The target was the ribosomal silencing factor RsfS from Campylobacterota: MQERIDNIVKILDDKKADFIETFDMQNKDYFVKFVVIATTMGERHALSLLDDLKTNLKNKGEEFLNIESSEEWTAIDLGDILIHLMSENYRQKYNIEDFLKTLNKDNKF

The starting design was an 88-residue minibinder: PSEEELEKAFEKGLKSGDKLAKQIIKMVKVAGKLPGKIGIPLIRIALKRLKKKMKNDPDVQEFIETVKEYLDEREKKADELEKKEKNN

Computed backbone of the complex, before any changes:
């Protein structure tokens, strides 16, 4: 798992995605094991990242279960990993980081 | 949806016995404790998975649609409050 996450982060970082964060949900009774979030400069940047992710990860045996893309948000579902590429504005409004942190606290019980 | 309608939808999701339905209910409750639109995109992805997984269960489909309506209303309310604060 960590090798797969490190590879995803490297692809995103090499292509200048910002504020790349990863969330380990493996022990939290959640529908995926990891969430990766990164900030993009715009739709073209997000689509370029998506294209790089497709090329690299398919060569390594990853299966893309679902891809959704809009001007400010691209969501990539690999089954056990979710990747979110978001504009800064969209990332602040939906604040997935705080949601996951809060969900992890409630899961402690 | 009303609070009562959402609770009835949660009961339909729980009756399925499906783990993802239970996880969605938890995510909705957590998102309800947080301001604005926090967490909604993750809940929508989970709903989409459940819709495909249980497409032949009409009670689960009704649970999914009611939760989608709740999320839509929450986003609309958050957008209206943001616009009002900027204009005032």
């Amino acid at each position: 798992m960590q090798e797969r996450i490190d590879n995803i982060v490297k692809i995103l970082d090499d292509k200048k995605a910002d504020f790349i964060e990863t969330f380990d949900m493996q022990n939290k009774d959640y529908f995926v094991k990891f969430v990766v979030i990164a900030t993009t400069m715009g739709e073209r940047h997000a689509l370029s990242l998506l294209d790089d992710l497709k090329t690299n990860l398919k060569n390594k045996g990853e299966e893309f279960l679902n891809i959704e893309s809009s001007e400010e948000w691209t969501a990539i579902d690999l089954g056990d990993i979710l990747i979110h590429l978001m504009s800064e504005n969209y990332r602040q409004k939906y604040n997935i980081e705080d949601f996951l942190k809060t969900l992890n606290k409630d899961n402690k019980f | 949806p009303s609070e009562e309608e959402l609770e009835k939808a949660f009961e339909k999701g729980l009756k399925s016995g499906d783990k993802l339905a239970k996880q969605i209910i938890k995510m909705v409750k957590v998102a309800g404790k947080l301001p604005g639109k926090i967490g909604i995109p993750l809940i929508r992805i989970a709903l989409k998975r459940l819709k495909k997984k249980m497409k032949n269960d009409p009670d689960v489909q009704e649970f999914i649609e009611t939760v989608k309506e709740y999320l839509d209303e929450r986003e609309k309310k958050a957008d209206e409050l943001e616009k009002k604060e900027k204009n005032n």

The site on RsfS comprised a loop bearing Tyr30 and Phe31, a helical stretch presenting Tyr94, Phe99 and Leu103, and strands carrying Trp73, Asp77 and His84. The binder met it mainly with its second and third helices and the loop between them, with a few contacts from the fourth helix. None of these binders was made or assayed; all structures and outcomes were computed.

## Mutant 1: G39P/R49K/E75K

With G39P/R49K/E75K, the binder was predicted to bind about as well as the starting design, which remained the current lead. Pro39, lacking an amide hydrogen, lost glycine's backbone hydrogen bond to target Tyr94 and touched target Phe99. Lys49 kept the salt bridge to target Asp77 but not arginine's hydrogen bonds to the target backbone, and Lys75 gave up a hydrogen bond to Tyr94. New contacts, including a bridge from binder Asp79 to target Lys93, may have compensated.

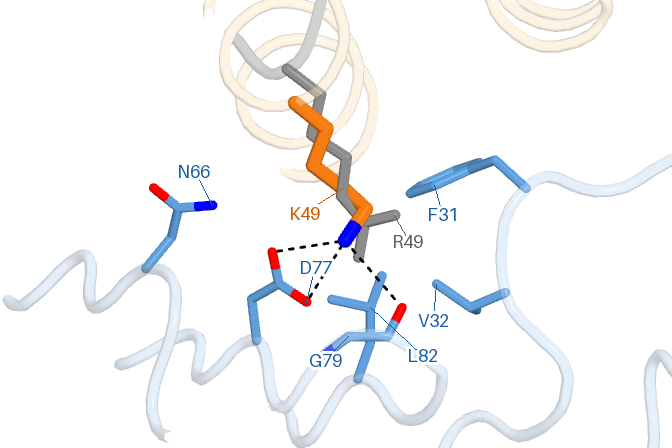
R49K, with the old side chain gray, the new one orange, and target residues including Phe31, Asp77 and Gly79 blue. Dashes in these pictures mark polar contacts in a single prediction; the discussion ignores those that don't recur across predictions.

## Mutant 2: K37I/P41R/K48T

Against the current lead, K37I/P41R/K48T likely tied on predicted binding and was not kept. Ile37 removed a positive charge near target Lys93, Arg41 lay against target Trp73 and Tyr94 as proline had, and Thr48 forfeited a salt bridge to target Glu68. Relieved repulsion and lost attraction may have cancelled.

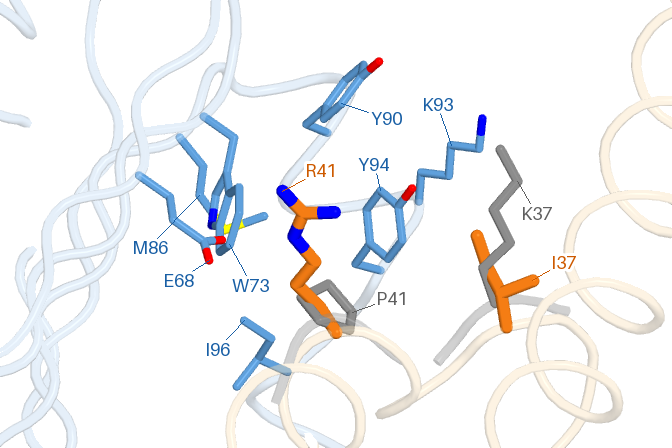
P41R and K37I beside target Trp73, Lys93 and Tyr94.

## Mutant 3: I38S

Introducing I38S greatly increased the binder's predicted affinity, and this mutant became the current lead. In the binder's loop, Ile38 had rested against target Asn95 and Phe99, which serine only grazed. Binder Pro41 gained contact with target Ile96, while binder Leu34 lost target Thr102. The contacts did not readily explain so large a gain; perhaps a small polar residue let the loop settle more comfortably.

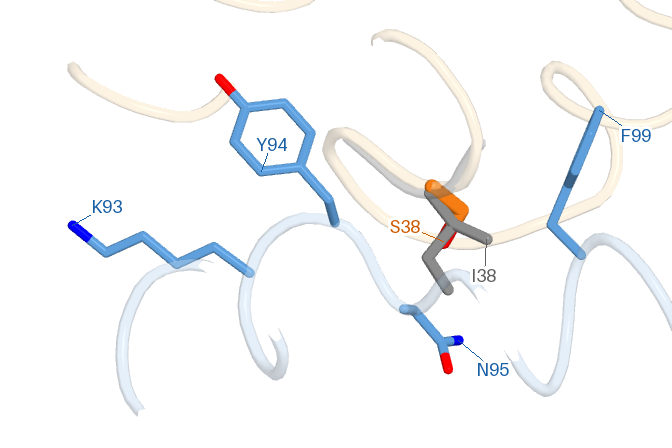
I38S beside target Tyr94, Asn95 and Phe99.

## Mutant 4: K33E

In the presence of K33E, modelled binding appeared essentially unaffected, and the lead stood. Reversing this charge on the second helix removed a salt bridge to target Asp106, suggesting that the pair contributed little, as is common where water competes for charged groups.

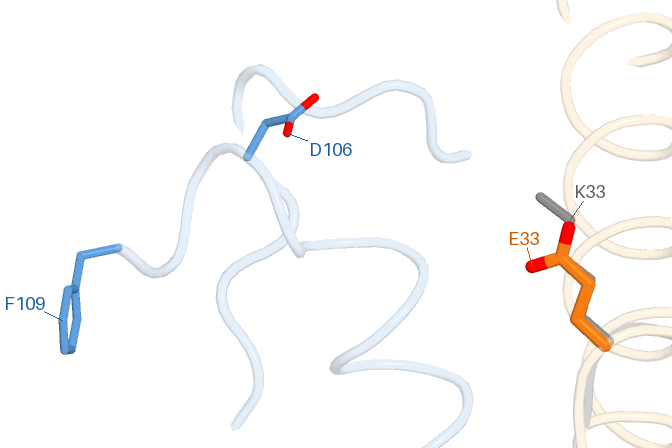
K33E near target Asp106 and Phe109.

## Mutant 5: A21V

With A21V in place, the target was expected to be held about equally tightly, so the lead was retained. Neither alanine nor valine at this second-helix position made lasting contact with RsfS.

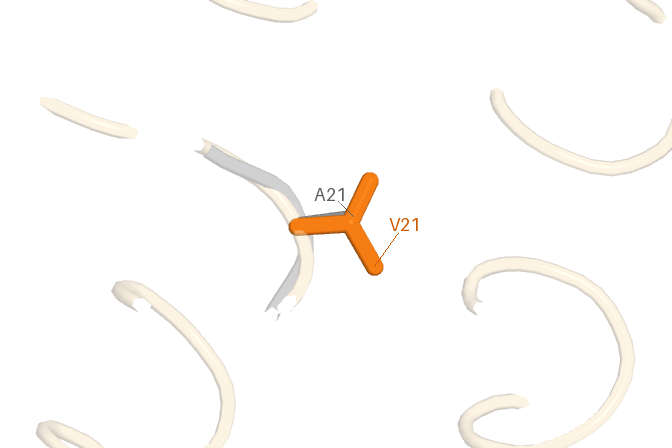
A21V, with no target residue near enough to be drawn.

## Mutant 6: M27W/K33G/K37Y

The M27W/K33G/K37Y form was predicted to grip the target less tightly and was set aside. Trp27 met the same target residues as methionine: Tyr30, Phe31, Phe99 and Leu103. Gly33 lost the bridge to target Asp106, Tyr37 leaned on target Lys93 and Tyr94, and binder Gly39 lost its backbone hydrogen bond. Added bulk or glycine's weak helix propensity could have hurt, but the changes were not separated here.

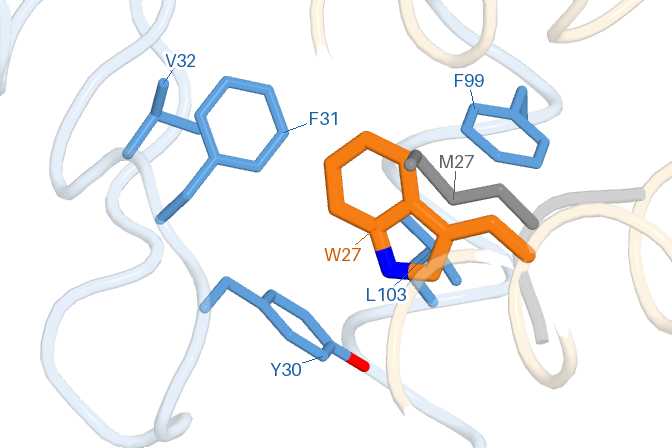
M27W among target Tyr30, Phe31, Phe99 and Leu103.

## Mutant 7: K19E

When K19E was made, the binder was predicted to bind about equally well, and the change was dropped. Lys19, on the second helix, had only brushed target Asp29, and glutamate found no partner. Binder Gln23 shifted its hydrogen bond from Asp29 to the backbone of target Phe31, apparently an even trade.

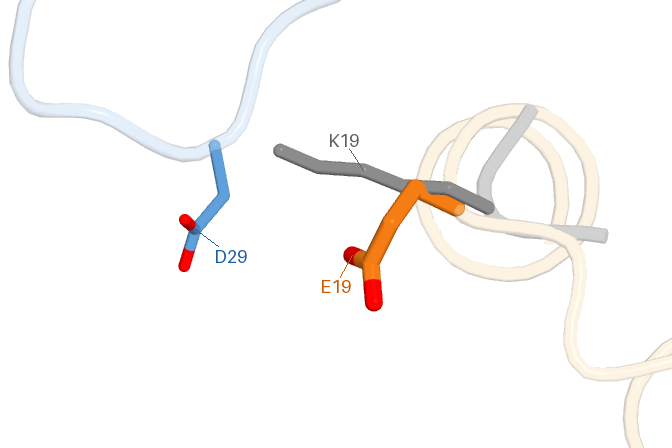
K19E near target Asp29.

## Mutant 8: R49A

Against the current lead, R49A likely lost on computed binding and was discarded. From the third helix, Arg49 had paired with target Asp77 and hydrogen-bonded to the backbone of target Phe31 and Gly79. Alanine reached none of them. Since lysine had been tolerated in mutant 1, albeit alongside other changes, a long cationic side chain seemed to be what mattered.

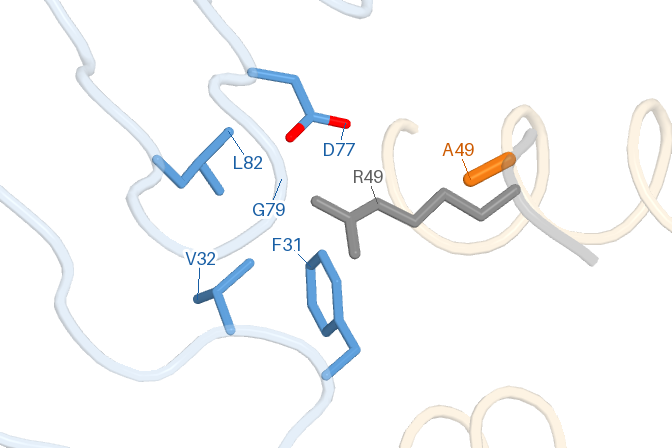
R49A facing target Phe31, Asp77 and Gly79.

## Mutant 9: V30L

Introducing V30L decreased predicted affinity, leaving the lead in place. Leucine touched target Phe99, Thr102 and Leu103 just as valine had, but its second-helix neighbours Lys26 and Met27 both lost contact with Leu103. The longer side chain may have propped the helix away from a surface that valine already fitted.

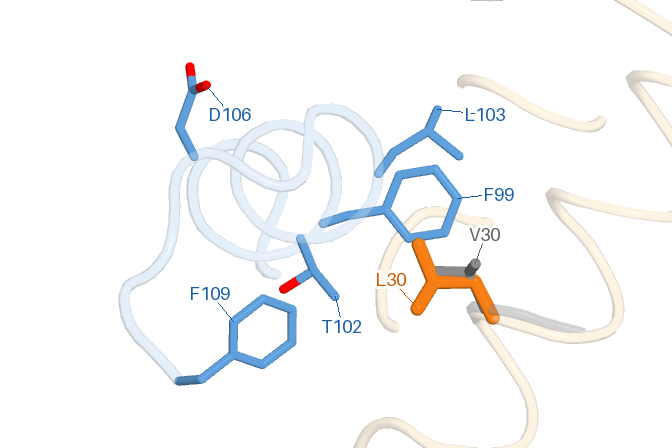
V30L against target Phe99, Thr102 and Leu103.

## Mutant 10: L34W/I43L/E82Q

In the presence of L34W/I43L/E82Q, modelled binding appeared sharply diminished, and none of the changes was kept. In the binder's loop, Trp34 lost leucine's contact with target Phe99, while Leu43 lost isoleucine's glancing touch on the same ring. Gln82 stayed beside target Lys93 but could not form glutamate's salt bridge. Both hydrophobic and electrostatic losses may have contributed.

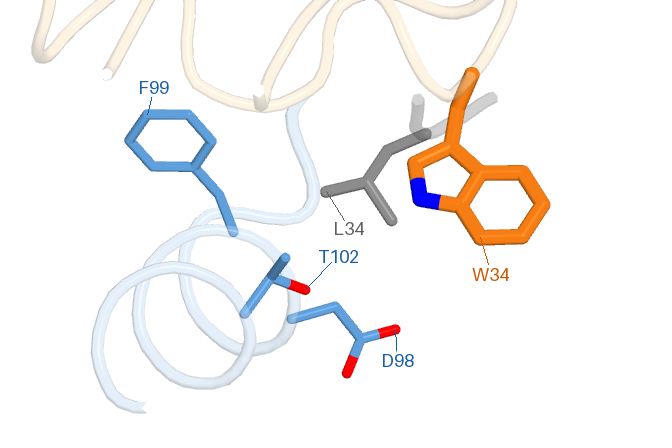
L34W near target Asp98, Phe99 and Thr102.

## Mutant 11: V30L/A31S/G39E

With V30L/A31S/G39E, the target was expected to be held far more weakly, and the lead stood. Binder Lys26 and Met27 again parted from target Leu103. Ser31 lost alanine's faint contact with target Phe99, and Glu39 set a charged side chain against that ring while losing the backbone hydrogen bond to target Tyr94. The drop exceeded that of V30L alone, implicating one or both companions.

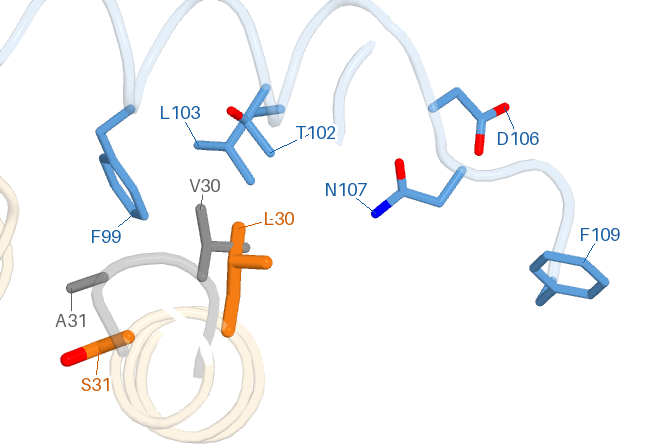
V30L and A31S beside target Phe99, Thr102 and Leu103.

## Mutant 12: K33R

The K33R form was predicted to grip the target about as tightly as the lead and was not adopted. Arginine preserved both lysine's charge and its salt bridge to target Asp106.

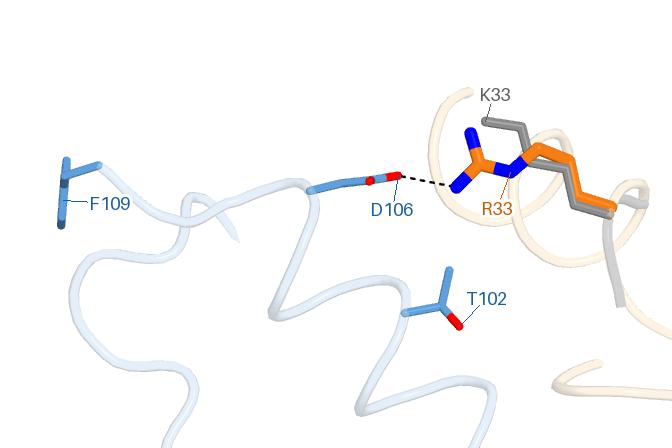
K33R near target Thr102, Asp106 and Phe109.

## Mutant 13: K37Y

When K37Y was made alone, the binder was predicted to bind worse, so lysine stayed. Tyrosine removed the like-charge pairing with target Lys93 and lay against that residue and target Tyr94, but binder Pro41 lost target Ile96. Isoleucine had touched the same pair within mutant 2 without a net penalty, so the bulky ring may have disturbed the loop's seating.

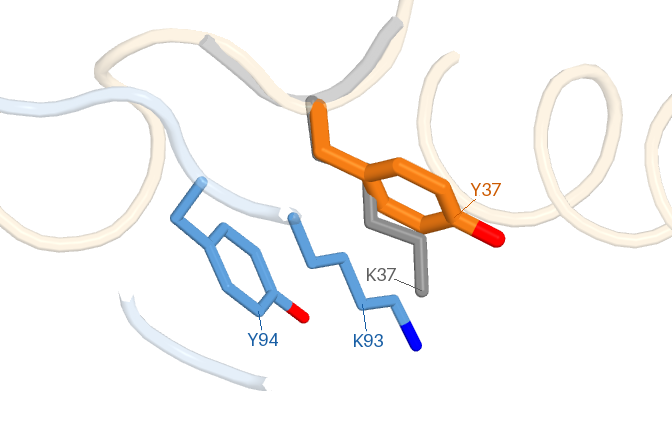
K37Y beside target Lys93 and Tyr94.

## Mutant 14: P41V/K52R/E82R

Against the current lead, P41V/K52R/E82R likely lost on predicted binding and was set aside. Val41 retained target Trp73 and Tyr94 but not Ile96, and Arg52 lost lysine's slight touch on target Leu65. Arg82 hydrogen-bonded to target Asn89, yet replaced an attraction to target Lys93 with a like charge. Poorer packing and repulsion were both plausible causes.

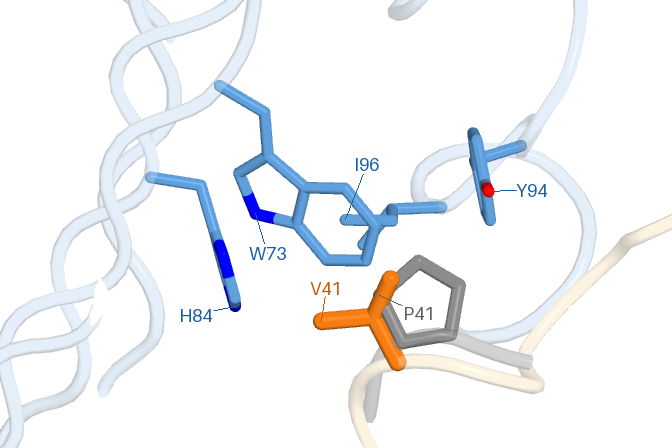
P41V among target Trp73, Tyr94 and Ile96.

## Mutant 15: K33Y

Introducing K33Y left predicted affinity about unchanged, and the lead was retained. The bridge to target Asp106 disappeared, while binder Tyr33 and Val30 picked up target Phe109. Acidic, basic and aromatic residues had thus all been tolerated at this position.

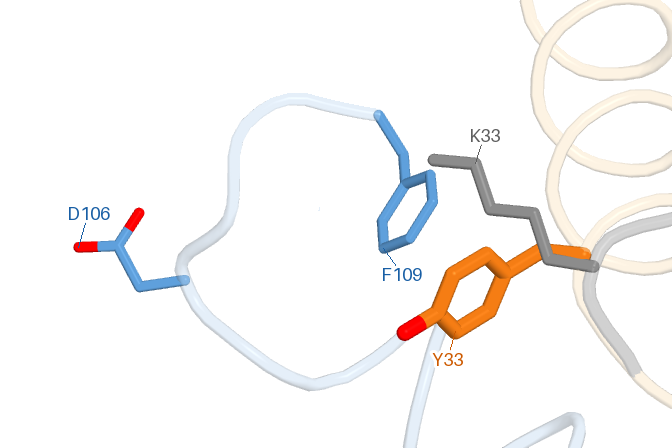
K33Y beside target Asp106 and Phe109.

## Mutant 16: A21V/L42Q/K83E

In the presence of A21V/L42Q/K83E, modelled binding appeared greatly enhanced, and all three changes joined I38S in the current lead. On the third helix, Leu42 had nestled among target His84, Ile96, Phe99 and Leu100. Glutamine kept Ile96 and Phe99 and added hydrogen bonds to target Tyr30 and His84, satisfying polar groups in an otherwise greasy pocket. Binder Ala31 also settled against Phe99, though binder Met27 lost target Leu103.

Neither Val21 nor Glu83 of the binder steadily touched RsfS, and A21V alone had been neutral. L42Q therefore offered the most direct explanation, but it was never isolated, and an indirect contribution from the others remained possible.

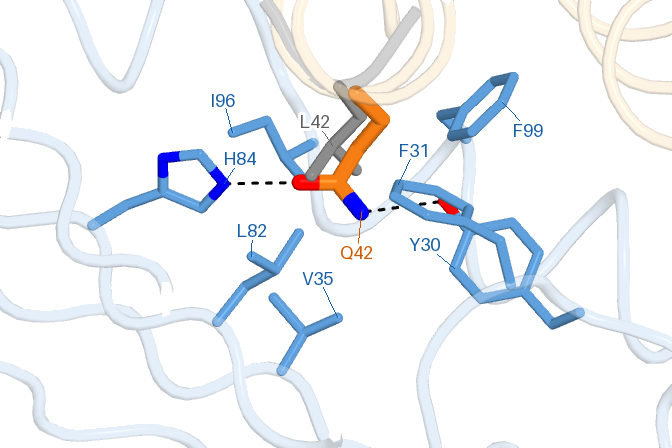
L42Q among target Tyr30, His84, Ile96 and Phe99.

## Mutant 17: L34T

With L34T, the target was expected to be held more weakly than by the new lead, so leucine stayed. The shorter, more polar threonine touched target Thr102 instead of Phe99. Binder Gly39 and Ile40 also lost their hold on target Tyr94, and binder Glu82 its bridge to target Lys93, suggesting that Leu34 helped position the whole loop.

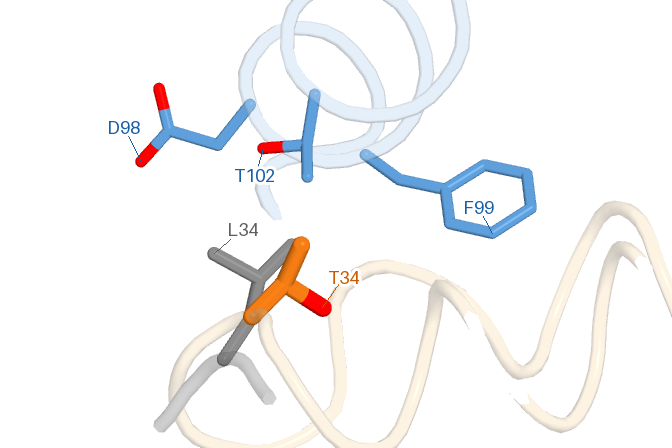
L34T near target Asp98, Phe99 and Thr102.

## Mutant 18: V30M/I45M/K48Y

The V30M/I45M/K48Y form was predicted to grip the target less tightly and was discarded. Met30 kept valine's partners, while Met45 reached target Ala75 and Asp77 in addition to Phe31 and Leu82. Tyr48 exchanged the salt bridge to target Glu68 for contact with target Asn66, and binder Ala31 lost target Phe99. Extra length at binder position 30 may again have hurt, though no single change could be blamed.

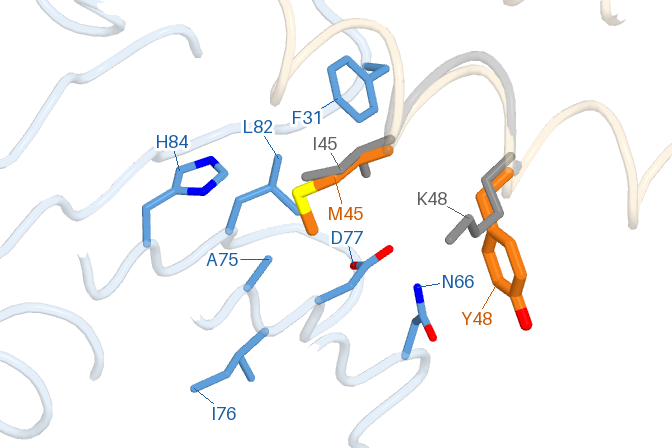
I45M and K48Y facing target Phe31, Asn66, Asp77 and Leu82.

## Mutant 19: L20Y/I43F/E75Q

When L20Y/I43F/E75Q was made, the binder was predicted to bind far worse, and the lead stood. Tyr20 lay on target Phe31 as leucine had, but binder Lys19 lost a salt bridge to target Asp29, and binder Gln23 a hydrogen bond to its backbone. Phe43 pressed on target Phe99 as binder Ala31 left it, and Gln75 lost glutamate's hydrogen bond to target Tyr94. The larger rings may have displaced well-seated neighbours.

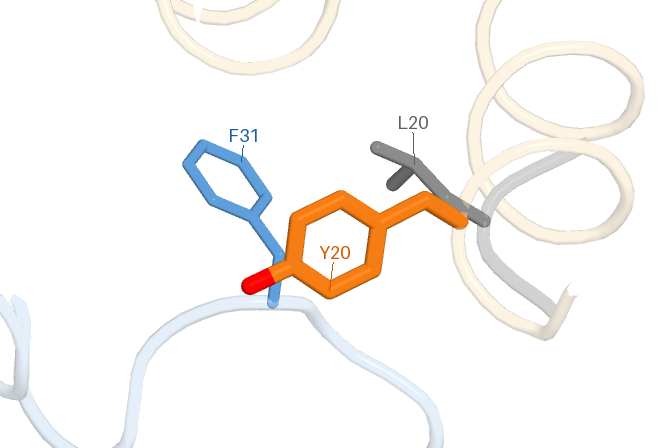
L20Y beside target Phe31.

## The final design

The best design was mutant 16, which carried A21V/I38S/L42Q/K83E and was predicted to bind far better than the start: PSEEELEKAFEKGLKSGDKLVKQIIKMVKVAGKLPGKSGIPQIRIALKRLKKKMKNDPDVQEFIETVKEYLDEREKKADELEEKEKNN

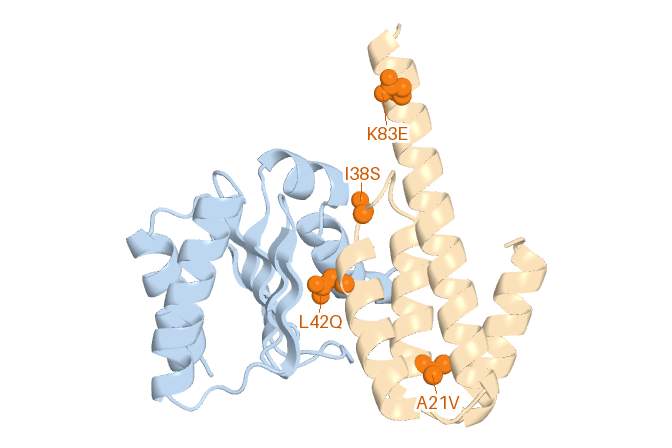
The final complex, with the target pale blue, the binder pale orange, and side chains that differ from the start as orange spheres.

## What the predictions favored

The favored interface was built around the target's aromatic residues. Binder Leu20, Met27, Ile45 and Ala46 surrounded target Phe31; binder Val30, Ala31 and Leu34 covered target Phe99; and binder Gly39, Ile40, Pro41 and Glu75 engaged target Tyr94. Modestly sized nonpolar side chains did most of this packing.

Among polar binder residues, the predictions favored a small serine at 38 and a long cation at 49, facing target Asp77. On the evidence of combined changes only, they also favored glutamine at 42, bonded to target Tyr30 and His84, and an acid at 82, opposite target Lys93. Binder positions 19, 21 and 33 tolerated the substitutions tried singly.

The changes to avoid in the binder were lengthening Val30, replacing Leu34 with a short polar residue, placing tyrosine at 37 and truncating Arg49. New aromatic rings at 20, 27, 34, 43 and 48 were also suspect, although each appeared only in a combination predicted to weaken binding.